Biochemist: Which surface of the target does this 78-residue minibinder cover? The target is a sugar ABC transporter substrate-binding protein from Eggerthellaceae, possibly just one domain of it.

Target sequence: MLSEWTLIDEVAAGTPTPGGGAAAAYVGALGSALNSMVGNLTVGKKSYVDVEDQVKECLSQLQRVREELLALSKKDSEAFAPLAACYKMPRATEEEKAQRTKAMQKALIDAIEVPLSIMKACARVIDLSDFMAHNGSKMALSDVATGVSFAKGALKGAALNIFVNAKMLEDRKLAKRYTDETECLIIEWGKRADDIYVFVLEGLR

Starting binder: SRRRRRRRRRRRLEPEAEAAEARFDRVEETYDLTDEEERGLAVYAFFLELAVDVGNVDLMEHYLAALIEELDSIERRG

Co-folded model of the target and the binder:
Amino acid sequence: MLSEWTLIDEVAAGTPTPGGGAAAAYVGALGSALNSMVGNLTVGKKSYVDVEDQVKECLSQLQRVREELLALSKKDSEAFAPLAACYKMPRATEEEKAQRTKAMQKALIDAIEVPLSIMKACARVIDLSDFMAHNGSKMALSDVATGVSFAKGALKGAALNIFVNAKMLEDRKLAKRYTDETECLIIEWGKRADDIYVFVLEGLR
Amino acid sequence: SRRRRRRRRRRRLEPEAEAAEARFDRVEETYDLTDEEERGLAVYAFFLELAVDVGNVDLMEHYLAALIEELDSIERRG
């Protein structure tokens, strides 16, 4: 497991990776962790016995998505090595050039799929935050709002390289599918996250 | 027109991109590159080549500048 201090320092360095995508995945994992904290403070309390089984299921889902986001952070940090390898493929013959171009396009697709997976995982954190905002311990709801804010920021941060990299796909229909899906995720889950945040904030005022 | 200006930029940038990739080859032959330097140059060259292939002039200019700056840095350090 990568040390958290090491990741932060590496992101801060002037190197191409780890970058914003790896950072976003880590922030999304923290959003999941904050919601899990609230769930753990809820289970076992008599006033929440009627929702206890549902809270436990939410905790199980939060754990799985947190583990996924940590794995995706590492995967995003490792993304440059396949790109560099494709660039170094032989290109002396027309057949070699064609194979290299095909490999470069595939590597670009794989590089787009990682931040897209991060976005989808952040959306699942936001969805689980909605449940926790309405069913979790009232004493800890500020941590749900904090976590959902992190997941929203992480989702938006992960989106940015998708737009840039999609411009370089030869398959323009695929590029449009990626950018359309990315835009839909930003709009839909940004609104869901904002609604949850306002719900909790209004309860605290 | 915007289309005509973009064609002119592309005509200027394509030979520069080709020259920068050739320069990368010469720098690799001339200097001892760290693994990090080699990977970084290869990644900038990867994206530059893709930008050229799809004709995205803004990305061509961006990755060409990044590749040139890194090549300059290596040549300065010796």
């Amino acid at each position: 497991m990568l040390s958290e201090w090491t990741l932060i320092d590496e992101v801060a360095a002037g190197t191409p990776t780890p970058g914003g995508g790896a950072a976003a995945a880590y922030v999304g994992a923290l959003g999941s962790a904050l919601n899990s904290m609230v769930g753990n403070l809820t289970v076992g309390k008599k006033s929440y016995v009627d929702v206890e089984d549902q809270v436990k299921e939410c905790l199980s889902q939060l754990q799985r998505v947190r583990e996924e986001l940590l794995a995706l952070s590492k995967k995003d940090s490792e993304a440059f090595a396949p790109l560099a390898a494709c660039y170094k493929m032989p290109r002396a013959t027309e057949e070699e050039k064609a194979q290299r171009t095909k490999a470069m396009q595939k590597a670009l697709i794989d590089a787009i799929e990682v931040p897209l997976s991060i976005m989808k995982a952040c959306a699942r954190v936001i969805d689980l935050s909605d449940f926790m905002a309405h069913n979790g311990s009232k004493m800890a709801l500020s941590d749900v709002a904090t976590g959902v804010s992190f997941a929203k920021g992480a989702l938006k941060g992960a989106a940015l390289n998708i737009f840039v990299n999609a411009k370089m796909l030869e398959d323009r229909k695929l590029a449009k599918r990626y950018t359309d899906e990315t835009e839909c995720l930003i709009i839909e889950w940004g609104k869901r996250a904002d609604d949850i945040y306002v719900f909790v904030l209004e309860g605290l005022r | 027109s915007r289309r005509r200006r973009r064609r002119r930029r592309r005509r200027r940038l394509e030979p520069e991109a080709e020259a920068a990739e050739a320069r990368f080859d010469r720098v690799e032959e001339t200097y001892d590159l760290t693994d990090e330097e080699e990977r970084g140059l290869a990644v900038y060259a990867f994206f530059l080549e893709l930008a050229v292939d799809v004709g995205n002039v803004d990305l061509m200019e961006h990755y060409l500048a990044a590749l040139i700056e890194e090549l300059d840095s290596i040549e300065r350090r010796g």

Structural biologist: It covers a mostly helical patch. The target's F80, L83, A84, Y87, M104, L108 and M168 form a largely hydrophobic surface, bordered by the charged K88, R91, R100 and E170. The binder's second helix lies across it, flanked by the first and third. All structures and outcomes here come from a prediction model, and real binding may differ.

Biochemist: Imagine a candidate that differs from the starting binder, our parent sequence, only by E28Y. How does its predicted affinity compare?

Structural biologist: It is far lower. The binder's E28, in helix 1, forms a salt bridge with the target's K88, and with tyrosine there the model finds no reliable complex. Losing the negative charge, adding a bulky ring, or both could be responsible.

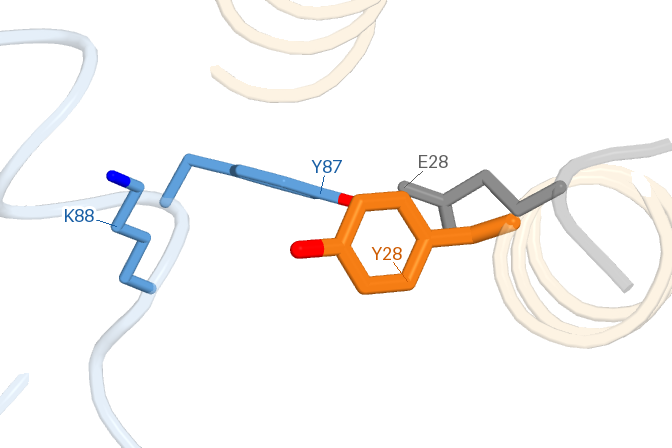
E28Y is shown with the old side chain in gray, the new one in orange, and the target's Y87 and K88 in blue. Each close-up shows one of several predicted models, with close polar atoms joined by dashes; the text counts only contacts that most of the models share.

Biochemist: True or false: F46Y/F47W boosts predicted affinity.

Structural biologist: False; it falls sharply. Both phenylalanines are in binder helix 2, where F46 rests against the target's L83, C86, Y87 and M104, and F47 against L83 and M168. The candidate has no convincing bound arrangement. This hydrophobic surface may not accommodate an extra hydroxyl or a larger ring, but the substitutions can't be judged separately.

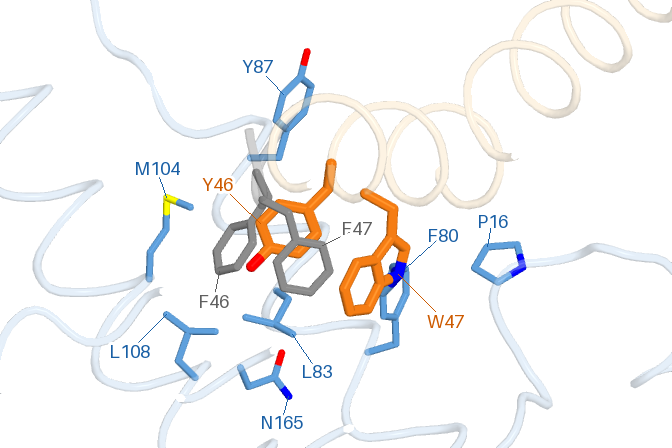
F46Y/F47W is shown with target residues including F80, L83, Y87 and M104.

Biochemist: Claim: E36Q/L50I and the parent sequence are predicted to bind about equally.

Structural biologist: False; the candidate is predicted to bind worse. In helix 2, E36 only grazes the target's T15, while Q36 lies against it and makes a hydrogen bond. The binder's R39 also gains contact with the target's F80. However, L50 reaches the target's M104, L108 and M168, and isoleucine loses L108. Its branch near the backbone may fit poorly, though either substitution could be at fault.

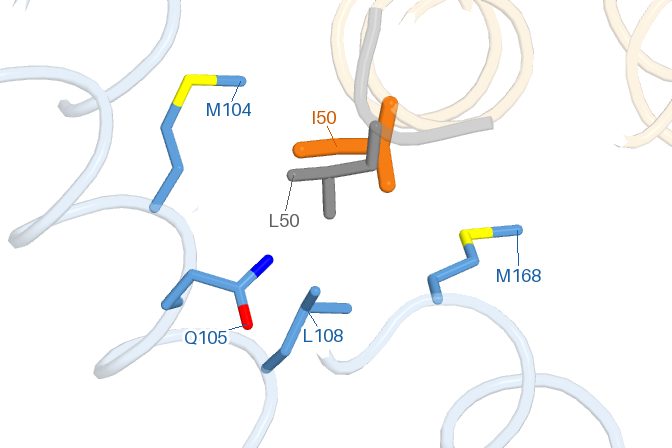
L50I is shown with the target's M104, L108 and M168.

Biochemist: Does A42K/L59M damage binding in the model?

Structural biologist: It does; predicted binding suffers badly. The binder's A42, in helix 2, sits against the target's A84, and L59, in helix 3, touches the target's K167 and M168. The candidate can't be placed with confidence. An alanine facing an alanine suggests little room for lysine, but the methionine may contribute too.

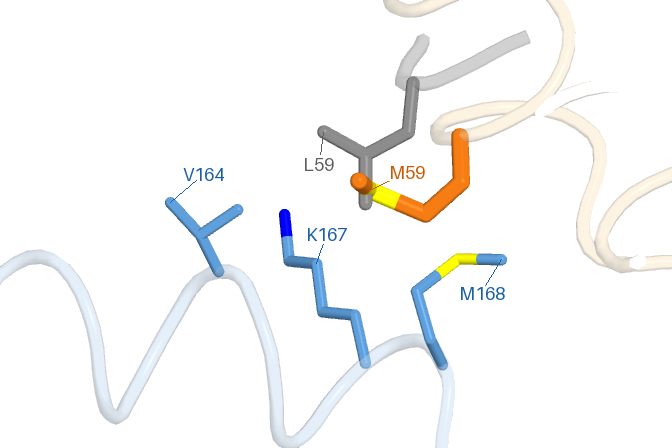
L59M is shown with the target's V164, K167 and M168.

Biochemist: How does F24Y/L50W compare with the parent sequence?

Structural biologist: Its expected affinity is much lower. F24, in binder helix 1, leans on the target's Y87, and L50 occupies the space by M104, L108 and M168. No dependable complex emerges. Tryptophan may be too large for that space, although I can't rule out an effect of the new hydroxyl at 24.

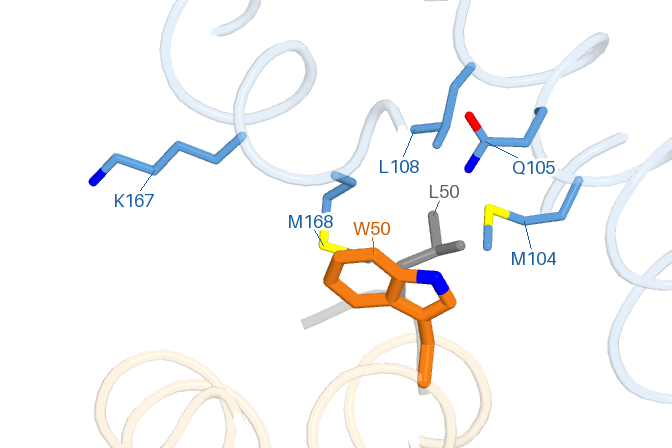
L50W is shown with target residues including M104, L108 and M168.

Biochemist: True or false: D25E/A42R raises predicted affinity.

Structural biologist: False; it drops steeply. D25, in binder helix 1, just brushes the target's R91, and glutamate keeps its charge with a longer reach. Arginine, like lysine earlier, puts a long cation where A42 meets the target's A84. The binding mode becomes uncertain, and I suspect the arginine, though this pair doesn't isolate it.

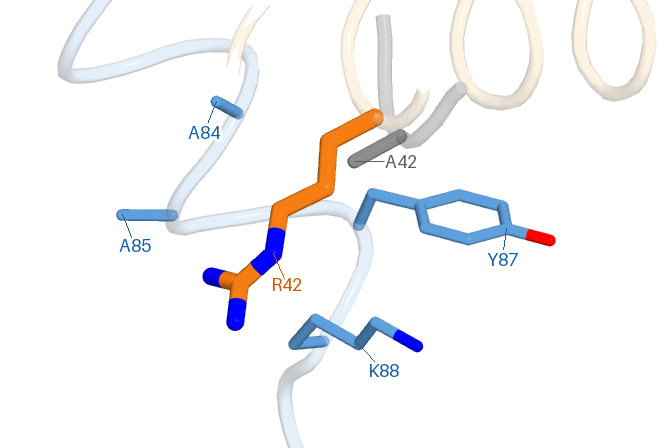
A42R is shown with the target's A84, A85, Y87 and K88.

Biochemist: Claim: F47L leaves predicted binding about the same.

Structural biologist: False; the variant is expected to bind far worse. The ring of F47 spans the target's L83 and M168, and with leucine the model no longer settles on a complex. Since leucine is also hydrophobic, the ring's reach and flat shape probably matter.

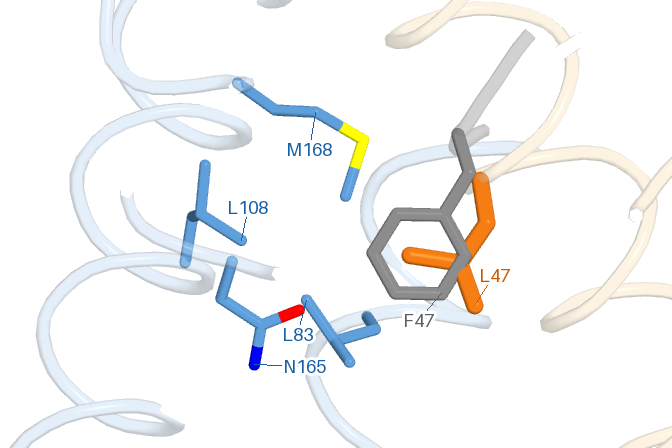
F47L is shown with the target's L83, L108, N165 and M168.

Biochemist: Assess whether E28R/V43L harms predicted binding.

Structural biologist: It does, severely. Arginine replaces the binder's acidic partner for K88 with a like charge. Leucine enlarges V43, in helix 2, which fits against the target's F80 and A84. There is no trustworthy structure to tell repulsion from crowding, but both candidates that remove the acid at 28 fare badly.

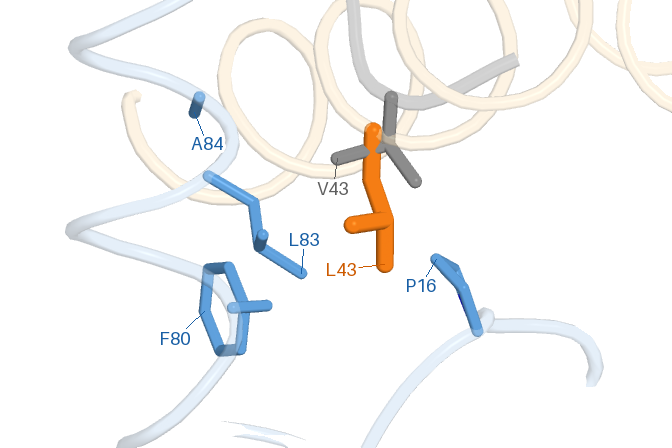
V43L is shown with target residues including F80, L83 and A84.

Biochemist: Imagine A42R by itself. How does predicted affinity compare?

Structural biologist: It is far below that of the parent sequence. The close contact between the binder's A42 and the target's A84 gives way to no credible docking, so arginine is enough to do the damage without D25E. Its bulk, and perhaps its charge near the target's K88, would explain this and fit the lysine candidate too.

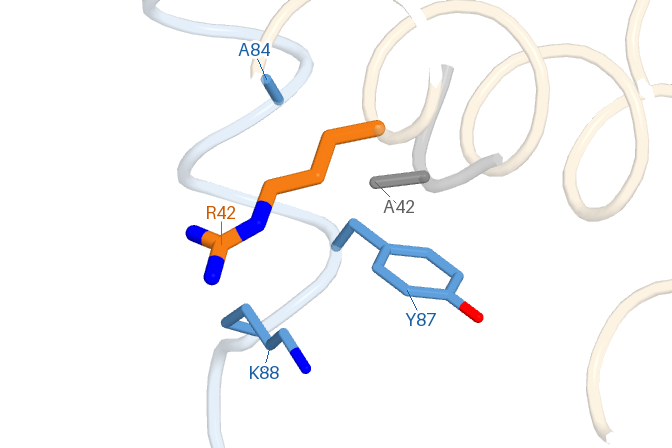
A42R on its own is shown with the target's A84, Y87 and K88.

Biochemist: True or false: S73R increases predicted affinity.

Structural biologist: False; it stays about level. Position 73 is in binder helix 3, and neither serine nor arginine makes a lasting contact with the target. The parent sequence is still the starting binder.

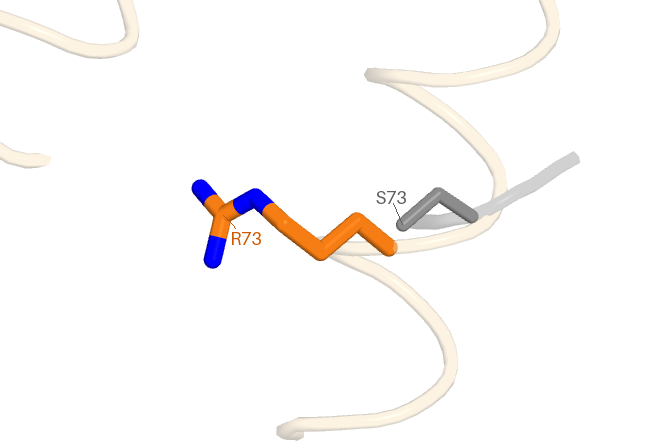
S73R is shown, with no target residue near enough to draw.

Biochemist: Claim: E38Q/L50Q and the parent sequence bind about equally in the model.

Structural biologist: False; predicted binding is weaker. E38, in binder helix 2, forms a salt bridge with the target's K88, and neutral glutamine loses it. Q50 keeps M104 and M168 but loses L108, and brings a polar amide to a hydrophobic surface. Elsewhere, the binder's F47 gains the target's F80, while E21 loses its salt bridge to R91 and F46 loses C86. Either substitution could account for the decline.

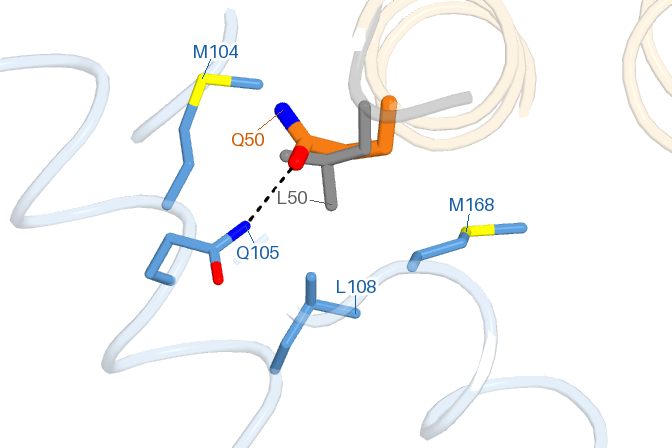
L50Q is shown with the target's M104, L108 and M168.

Biochemist: Is A51Y expected to damage binding?

Structural biologist: Yes, greatly. A51, in binder helix 2, makes only glancing contact with the target's M168, and the tyrosine variant has no well-defined position on the target. A light contact evidently needn't mean there is room for a ring.

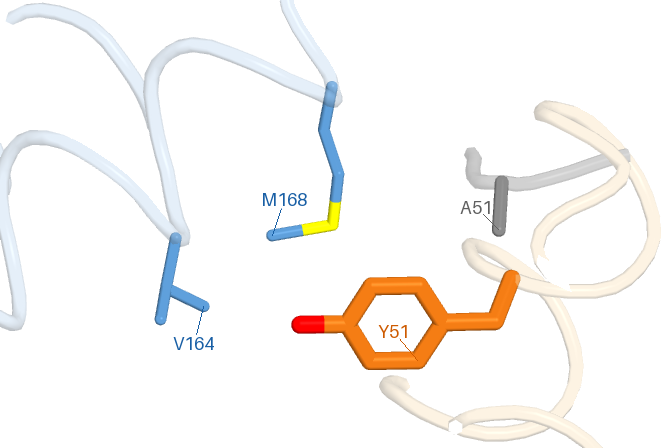
A51Y is shown with the target's V164 and M168.

Biochemist: Take a candidate that differs only by F47Y/L50A. How does its predicted affinity compare?

Structural biologist: It is higher, and this becomes the parent sequence. Y47 keeps the ring's contacts with the target's L83 and M168 and adds a hydrogen bond to N165. A50 gives up M104 and L108, retaining M168. Meanwhile, the binder's F46 picks up L108, A51 settles against M168, and V54 reaches the target's E170.

Alanine may let the helix sit closer, with F46 covering ground that leucine leaves, which doesn't happen in the isoleucine or glutamine candidates. Neither substitution appears alone, so the credit belongs to the pair.

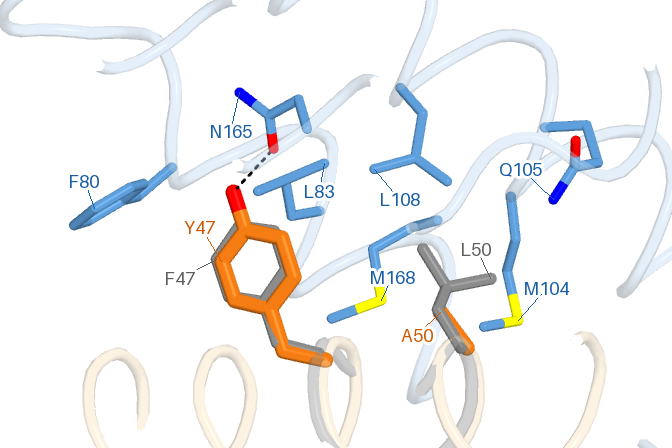
F47Y/L50A is shown with target residues including L83, L108, N165 and M168.

Biochemist: True or false: adding E38D boosts predicted affinity.

Structural biologist: True, it goes up, and E38D joins F47Y/L50A in the parent sequence. Both glutamate and aspartate form the salt bridge with the target's K88, so the contacts don't explain the gain. The shorter acid may hold that pairing with less flexibility to lose.

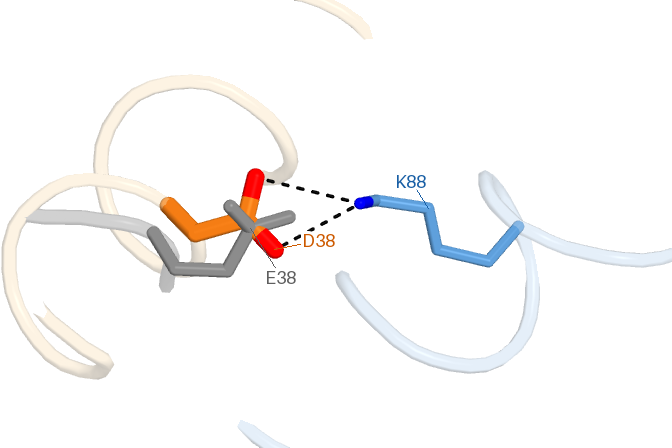
E38D is shown with the target's K88.

Biochemist: Claim: Y63F/S73R is predicted to bind about as well as this parent sequence.

Structural biologist: True, about equally, so it isn't carried forward. In binder helix 3, phenylalanine at 63 touches the target's M168 just as tyrosine does, and R73 again has no stable partner on the target. The binder's Y47 gains some packing against N165, without evident benefit.

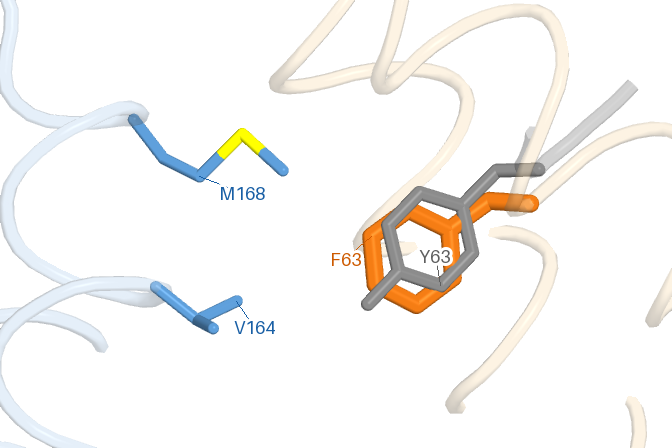
Y63F, from the Y63F/S73R candidate, is shown with the target's V164 and M168.

Biochemist: Assess whether Y63F alone damages predicted binding.

Structural biologist: It does, heavily. Y63 lies against the target's M168 in the parent sequence, but this variant yields no reliable complex. The contacts don't explain why the same substitution is tolerated alongside S73R, which sits off the interface. The prediction may be fragile here, so I wouldn't call the hydroxyl essential.

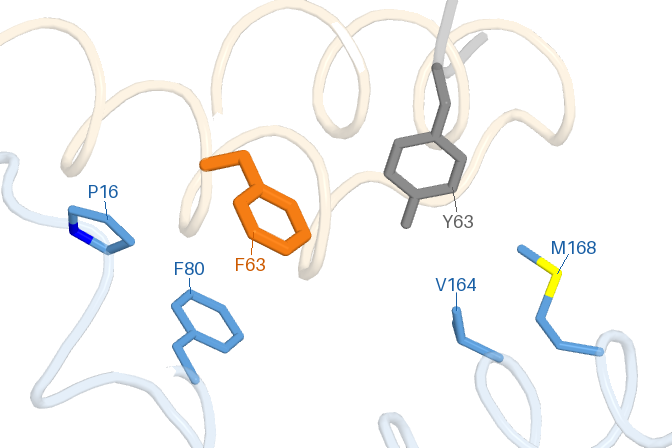
Y63F is laid onto the parent sequence's pose, with the target's P16, F80, V164 and M168.

Biochemist: Which design comes out best overall?

Structural biologist: The one carrying E38D/F47Y/L50A. It is predicted to bind far better than the starting binder, and its interface is modelled with confidence.

Final binder: SRRRRRRRRRRRLEPEAEAAEARFDRVEETYDLTDEEDRGLAVYAFYLEAAVDVGNVDLMEHYLAALIEELDSIERRG

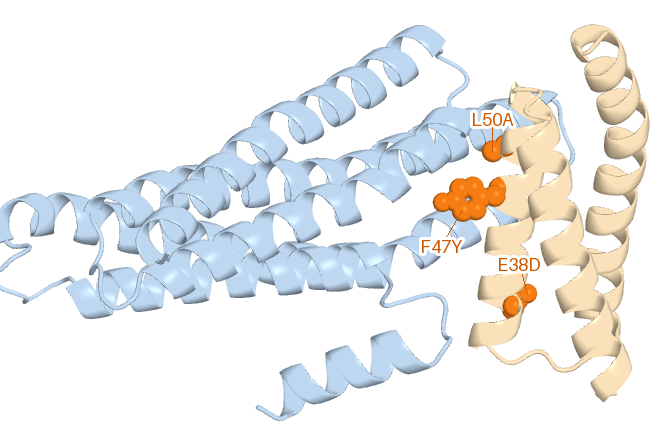
The whole final complex is shown with the target in pale blue, the binder in pale orange, and the E38D/F47Y/L50A side chains as orange spheres.

Biochemist: So what does this target want from a binder?

Structural biologist: The predictions favor a close-fitting second helix with aromatic residues at its center. The binder's F46 covers the target's L83, C86, M104 and L108. Position 47 suits a six-membered ring against L83 and M168, best as tyrosine bonding to N165 and paired with alanine at 50. Small side chains are favored at 42 and 51. Around these, the binder's V43 meets F80, F24 and A45 meet Y87, and V54, L59 and Y63 gather around M168.

Along the positive edge, the predictions favor acids. The binder's E28 and D38 pair with K88, with aspartate preferred at 38. E21, D25 and E49 pair with R91, and E49 also reaches R100. The binder's D53 remains near the target's like-charged E170, and no candidate tests it.

The substitutions to avoid are arginine at 42, tyrosine at 28 or 51, leucine at 47 and, less certainly, phenylalanine at 63. Candidates that enlarge 43, 46 or 50 also fare poorly, though always alongside another substitution. Overall, the model favors a snug fit with charged partners at the rim over extra bulk in the middle.